Scientist: The target is pyridoxamine 5'-phosphate oxidase, with this sequence: MTTPSASSPSVARMVELVREESLRLLASVSMGRVGFTHQALPVIRPVNHLVTDNGDIVIRTHAGAALLTSASASEVVVYEADRIDEDTHTGWSVMVTGKASRVTDPQVLSRYHVELTPWVNRDMEYVVRIKAELVAGYRLTR

The starting minibinder is: FANLERQLEIVIRLVAEMLKDGQSIEDAKGLAGIVLGHLAERRYLANGGDEKVLELVAEAAKRIEEIAEEHRKEVAKRAKKQ

Colleague: Every structure and every verdict on binding here is computed rather than measured.

Scientist: What happens with Val35 to Pro, in the binder's second helix?

Colleague: It is predicted to be beneficial. Val35 rests against target Thr97, whereas proline only grazes Val78, Thr97 and Leu134. Nearby, binder Ile34 gains contact with target Met95, and binder His38 with Tyr138. Proline often bends a helix, so it may help by settling its neighbors against the target's strands. This mutant becomes the reference.

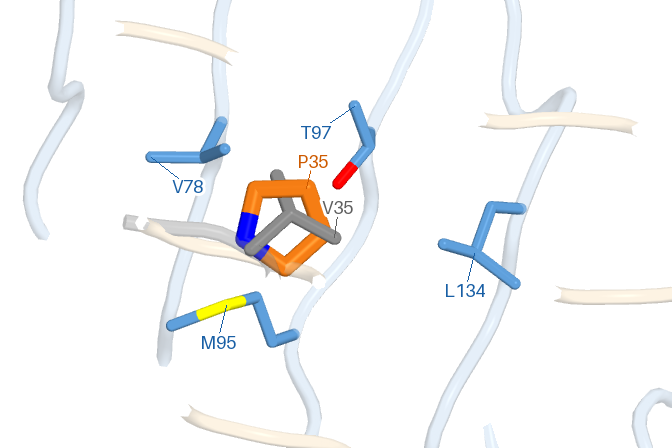
Binder Val35 to Pro near Val78, Met95, Thr97 and Leu134, with the old side chain gray, the new one orange and target residues blue. The close-ups each come from a single predicted structure, whose polar contacts are dashed; a bond that most other predictions lack is treated as absent in the text.

Scientist: And Pro35 to His at the same position?

Colleague: That is predicted to be severely damaging. Proline's light contacts give way to a complex the model cannot place with confidence. Since valine and proline both fit, I infer that histidine is too large or too polar here. Pro35 stays.

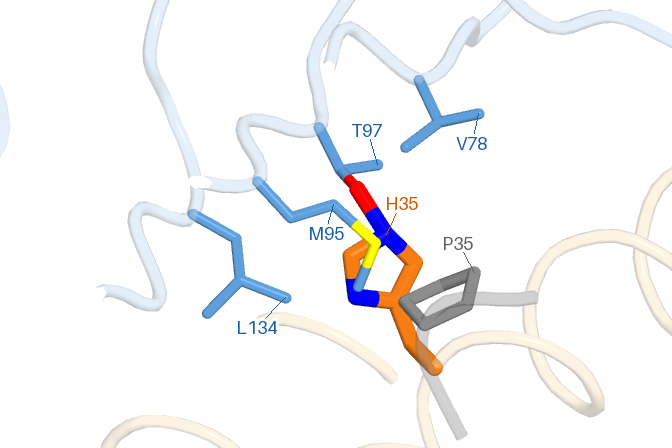
Binder Pro35 to His, with target Val78, Met95, Thr97 and Leu134.

Scientist: How does Met18 to Trp fare in the first helix?

Colleague: The mutant is far less likely to bind, by the model. Met18 lies against target Val76, but with tryptophan no reliable binding arrangement emerges. A rigid double ring may not fit where a flexible chain does, so the reference keeps methionine.

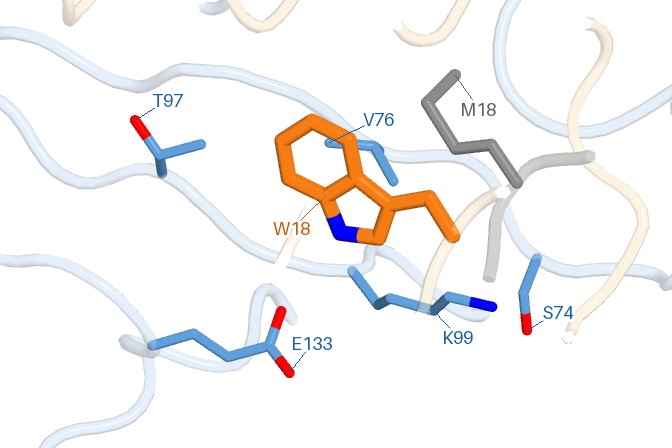
Binder Met18 to Trp, with target Ser74, Val76, Thr97 and Lys99.

Scientist: What about reversing a charge in the second helix, Asp27 to Lys?

Colleague: It is predicted to be deleterious. Asp27 sits against target Thr37, hydrogen-bonds to it through its own backbone, and also bonds to the backbone of Ala40. Lysine trades all that for a salt bridge with target Glu75, and binder Leu31 loses touch with Val77. The new charge pair apparently cannot replace the close fit, and Asp27 remains.

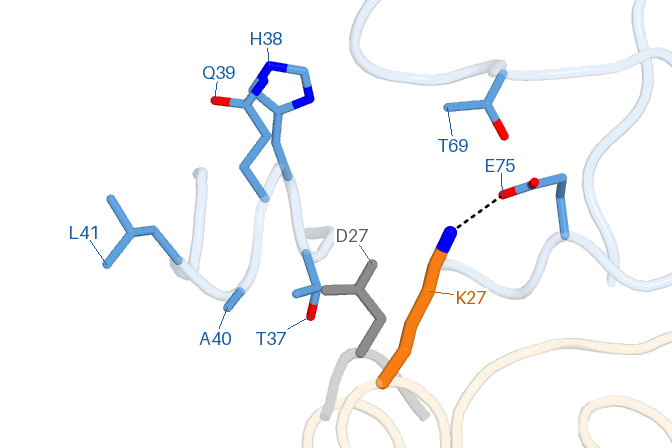
Binder Asp27 to Lys, with target Thr37, Ala40 and Glu75.

Scientist: And something smaller there, Asp27 to Ser?

Colleague: This too is predicted to be damaging, and is dropped. Serine preserves the hydrogen bond to the target's Ala40 backbone but lets go of Thr37. Both replacements lose Thr37, which suggests that holding it is part of aspartate's value.

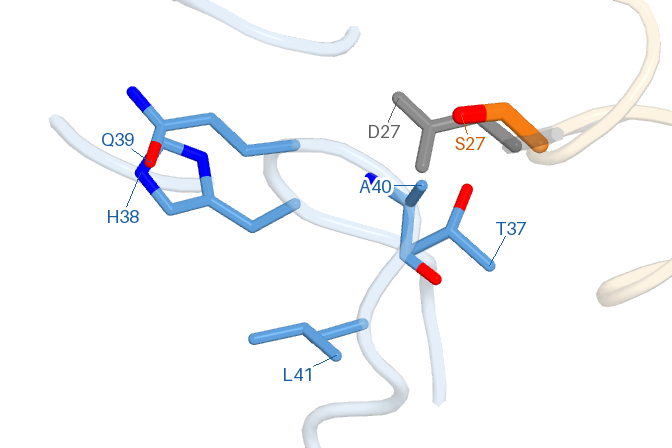
Binder Asp27 to Ser, with target Thr37 and Ala40.

Scientist: What does Val11 to Ala do in the first helix?

Colleague: It is predicted to be strongly deleterious, so Val11 stays. Either side chain merely brushes target Leu134. Binder Gln7 loses its packing against Leu134, while binder His38 gains Ala136. These shifts hardly explain so large an effect; valine may support the binder's own core.

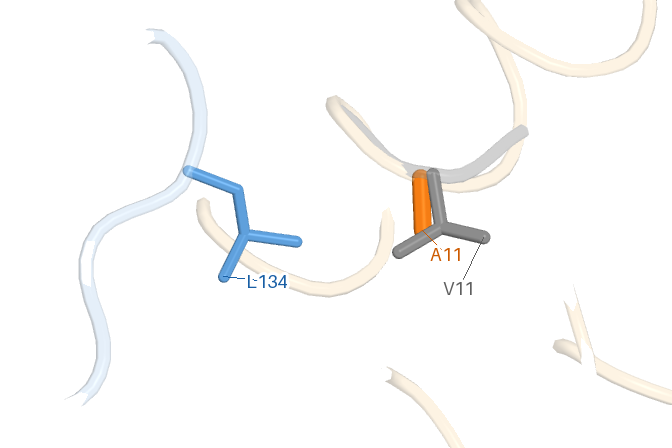
Binder Val11 to Ala, with target Leu134.

Scientist: How about Leu31 to Tyr in the second helix?

Colleague: By the model, binding becomes much less likely. Leucine nestles against target Val76 and Val77. Tyrosine contacts Val76 and Val78 and hydrogen-bonds to Thr97, but binder Asp27 loses its backbone bond to Thr37, and binder Ile34 leaves Met95. The larger ring probably displaces the helix. Leucine is retained.

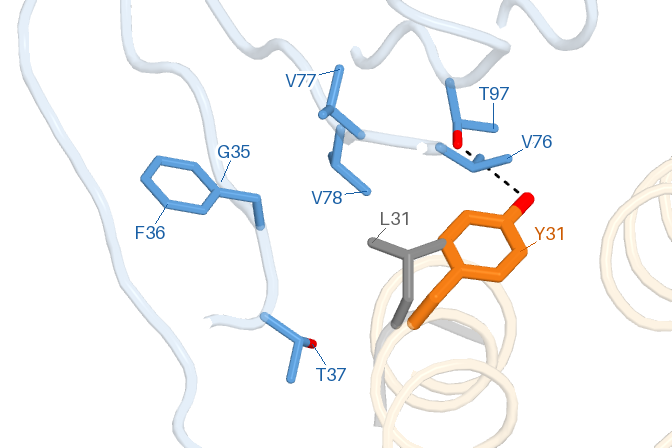
Binder Leu31 to Tyr, with target Val76, Val77, Val78 and Thr97.

Scientist: And Arg43 to Tyr, farther along that helix?

Colleague: The substitution is predicted to be highly damaging and is not kept. Arginine leans on target Glu16 and Tyr138 and forms a salt bridge with Glu16. Tyrosine still touches Glu16, with a hydrogen bond, but loses Tyr138. Binder Gln7 also loses its bond to the target's Val135 backbone, so the stiff ring may disturb the neighboring helix.

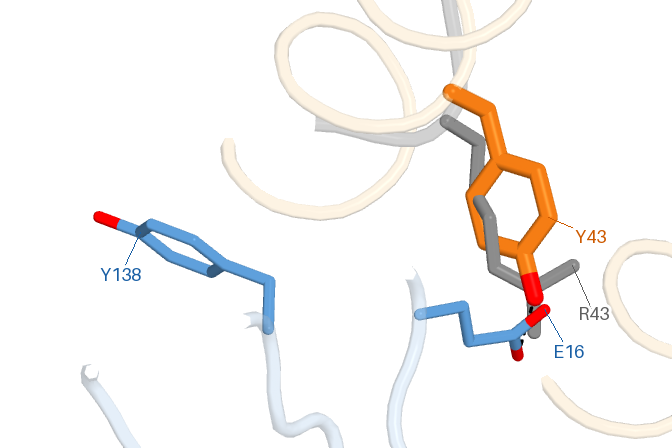
Binder Arg43 to Tyr, with target Glu16 and Tyr138.

Scientist: What comes of His38 to Tyr, also in the second helix?

Colleague: That one is predicted to be advantageous. Histidine contacts target Met95 and Tyr138. Tyrosine keeps both, adds Ala136, and hydrogen-bonds to the side chain and backbone of Ser93. Binder Pro35 takes up contact with Met95 as Ile34 loses it, and binder Ala46 gains Tyr138. The ring seems to cover a hydrophobic patch while its hydroxyl reaches a polar partner. This is the new reference.

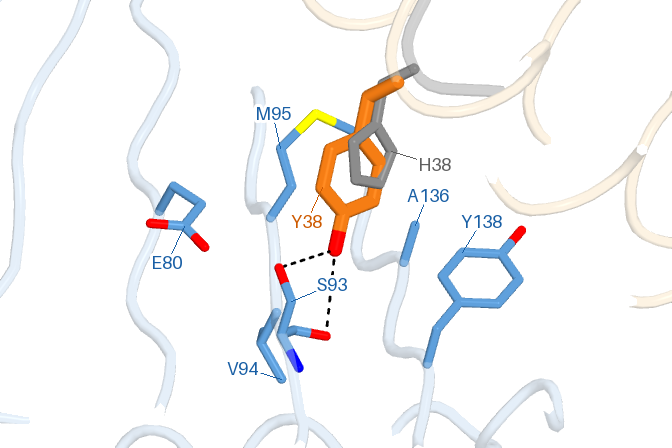
Binder His38 to Tyr, with target Ser93, Met95, Ala136 and Tyr138.

Scientist: Does Ala76 to Glu, in the binder's third helix, change anything?

Colleague: It is predicted to be neutral. Neither residue makes lasting contact with the target, so the added charge presumably has little to act on. The reference is unchanged.

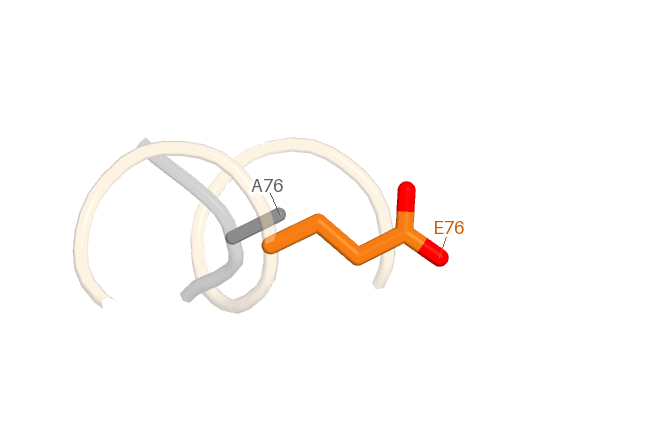
Binder Ala76 to Glu, with no target residue close enough to be drawn.

Scientist: What about Gly30 to Arg, back in the second helix?

Colleague: The mutant is less likely to bind, by the model. Glycine just skims target Thr37. Arginine reaches Ala40, lying against it and bonding to its backbone, but binder Ala46 loses Tyr138. Making room for the long chain may shift the helix's far end. Gly30 stays.

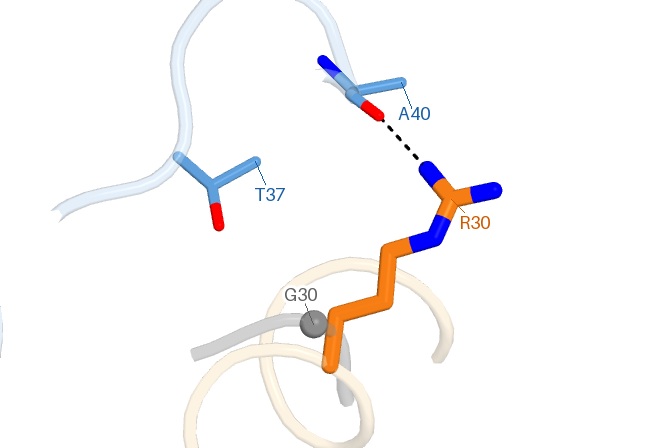
Binder Gly30 to Arg, with target Thr37 and Ala40.

Scientist: And Gln7 to Arg in the first helix?

Colleague: It is predicted to be very deleterious, so glutamine remains. Like glutamine, arginine contacts target Leu134 and hydrogen-bonds to the Val135 backbone, and it adds a salt bridge with Glu16. The contacts do not account for this result.

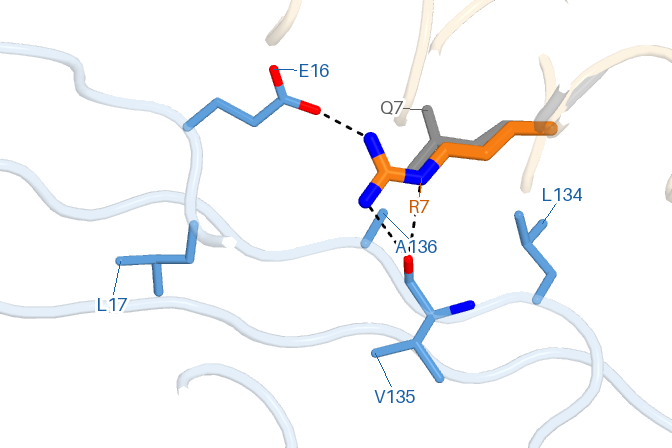
Binder Gln7 to Arg, with target Glu16, Leu134 and Val135.

Scientist: How does Asp21 to His do, late in that helix?

Colleague: It is predicted to be tolerated, with no real gain. Aspartate lightly touches target Ser74 and Lys99, while histidine settles against Ser74. Binder Asp27 gains a bond to the target's Gln39 backbone, but binder Glu17 loses its packing with Lys99, and binder Arg13 comes near that like-charged lysine. These changes may cancel, and Asp21 is kept.

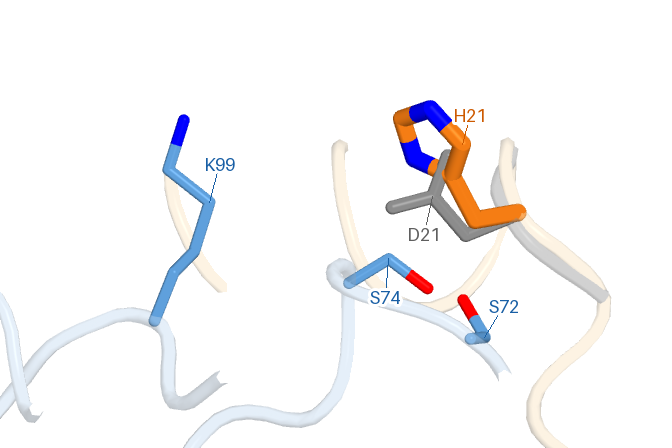
Binder Asp21 to His, with target Ser72, Ser74 and Lys99.

Scientist: What is the outcome of Arg43 to Ser?

Colleague: By the model, this mutant is more likely to bind, and it becomes the reference. Serine gives up the salt bridge and packing with target Glu16 and retains only a faint touch on Tyr138. Lost contacts cannot explain a gain, but the tyrosine result also hints that bulk is costly here. Arginine's size may outweigh its charge pairing.

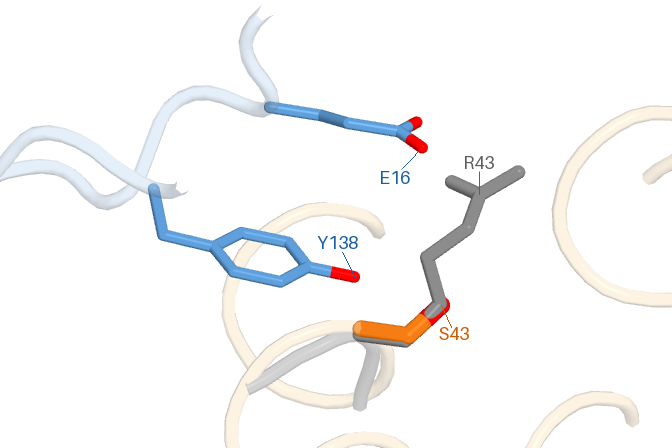
Binder Arg43 to Ser, with target Glu16 and Tyr138.

Scientist: And Gln23 to Val, in the loop between the first two helices?

Colleague: The substitution is predicted to be neutral. Glutamine's hydrogen bond to target Glu75 disappears, and valine finds no steady partner. That bond seems to contribute little, perhaps because water competes for it. Gln23 stays.

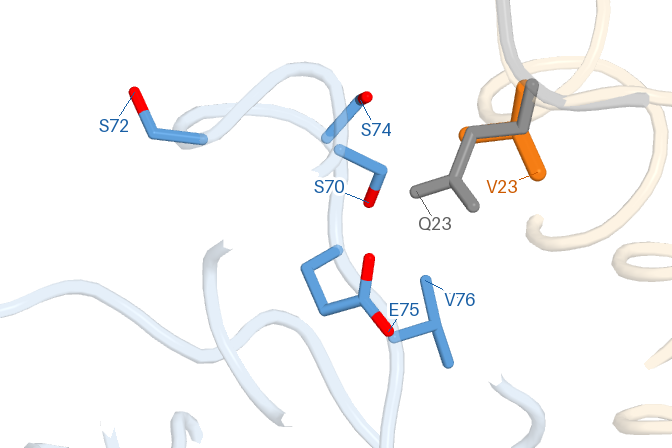
Binder Gln23 to Val, with target Ser74, Glu75 and Val76.

Scientist: What happens with Met18 to Ala?

Colleague: It is predicted to be damaging and is set aside. Alanine scarcely reaches target Val76, where methionine fits closely. Binder Leu14 gains contact with Glu133 and binder Gln23 bonds to the Val76 backbone, evidently without compensating. Together with tryptophan, this suggests that the site needs a medium-sized hydrophobic chain.

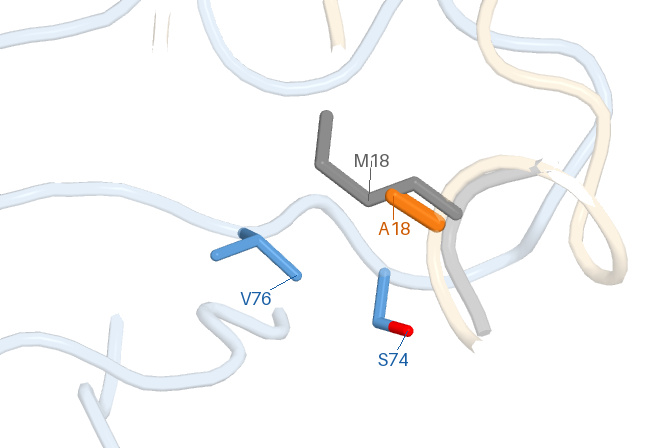
Binder Met18 to Ala, with target Ser74 and Val76.

Scientist: And its neighbor, Glu17 to Asp?

Colleague: That is predicted to be tolerated. Both acids lie against target Lys99 and form a salt bridge with it. The shorter aspartate avoids the like charge of target Glu133, but with no evident benefit, so the reference keeps Glu17.

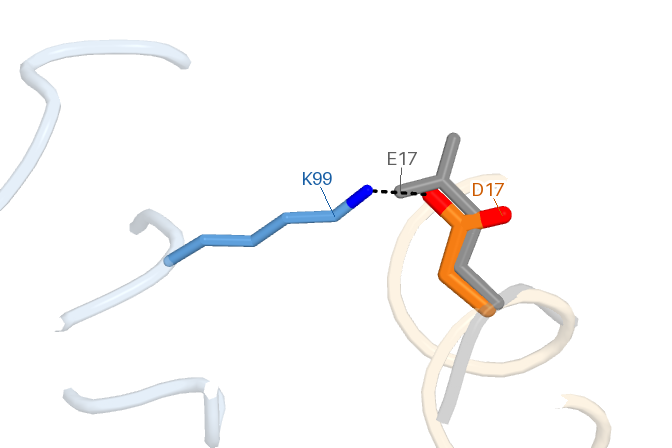
Binder Glu17 to Asp, with target Lys99.

Scientist: What about Ser43 to Phe?

Colleague: Binding is far less likely, by the model. Where serine only grazes target Tyr138, phenylalanine presses against Glu16. Binder Gln7 loses its bond to the Val135 backbone, Ile10 loses target Glu133, and Ala46 loses Tyr138. Both aromatic substitutions here break that Gln7 bond, suggesting that a ring wedges the partners apart. Serine remains.

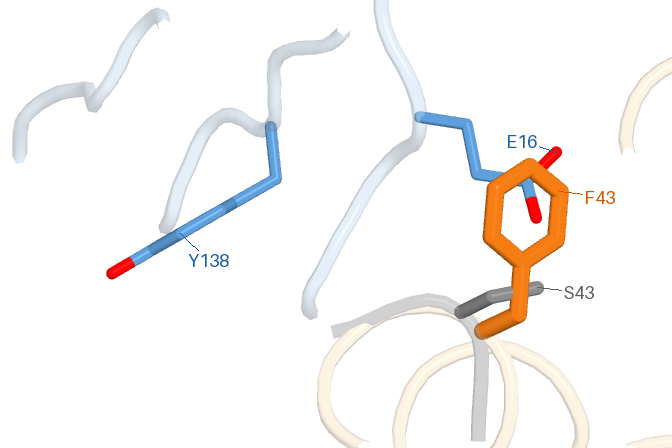
Binder Ser43 to Phe, with target Glu16 and Tyr138.

Scientist: How does Asp21 to His fare now that the reference carries Ser43?

Colleague: Again it is predicted to be neutral, and it is not adopted. Here aspartate touches and hydrogen-bonds to target Ser74, histidine has no lasting contact, and binder Glu17 again loses its packing with Lys99. The contact with Ser74 appears dispensable.

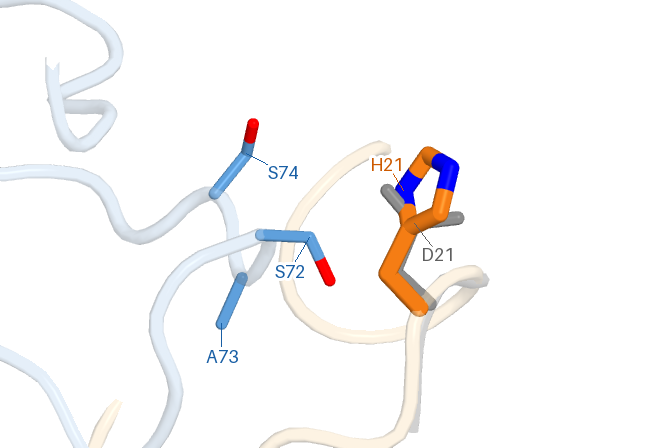
Binder Asp21 to His, with target Ser72, Ala73 and Ser74.

Scientist: Which design comes out best overall?

Colleague: The one carrying Val35 to Pro, His38 to Tyr and Arg43 to Ser. It is far more likely to bind than the start, by the model, and its interface is confidently predicted. Its sequence is: FANLERQLEIVIRLVAEMLKDGQSIEDAKGLAGIPLGYLAERSYLANGGDEKVLELVAEAAKRIEEIAEEHRKEVAKRAKKQ

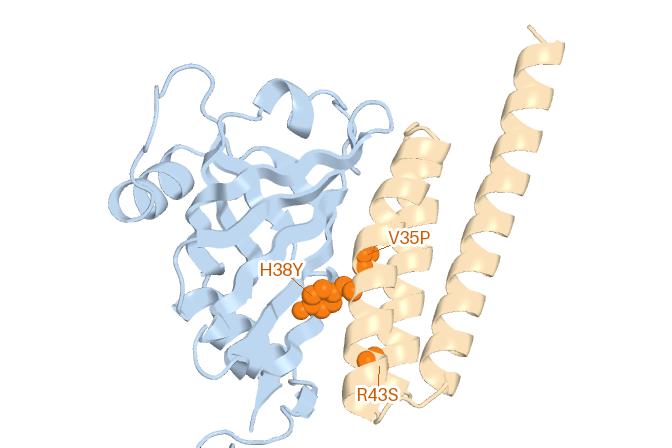
The whole final complex, with the target pale blue, the binder pale orange and side chains that differ from the start as orange spheres.

Scientist: So what does this target want from a binder?

Colleague: The predictions favor two helices fitted closely against its strands. In the first, they favor Gln7 at the target's Val135 backbone, Val11 near Leu134, a medium hydrophobic residue at 18 against Val76, and either acid at 17 facing Lys99. In the second, they favor Asp27 at target Thr37 and Ala40, Leu31 against Val76 and Val77, compact proline at 35, tyrosine at 38 spanning Met95 to Ser93, and small serine at 43. Binder positions 21, 23 and 76 tolerate the changes tried.

They disfavor added bulk at binder positions 18, 30, 31 and 35, aromatic rings at 43, arginine at 7, and trimming 11, 18 or 27. A new salt bridge or hydrogen bond is no assurance of better predicted binding, especially when it costs contacts elsewhere.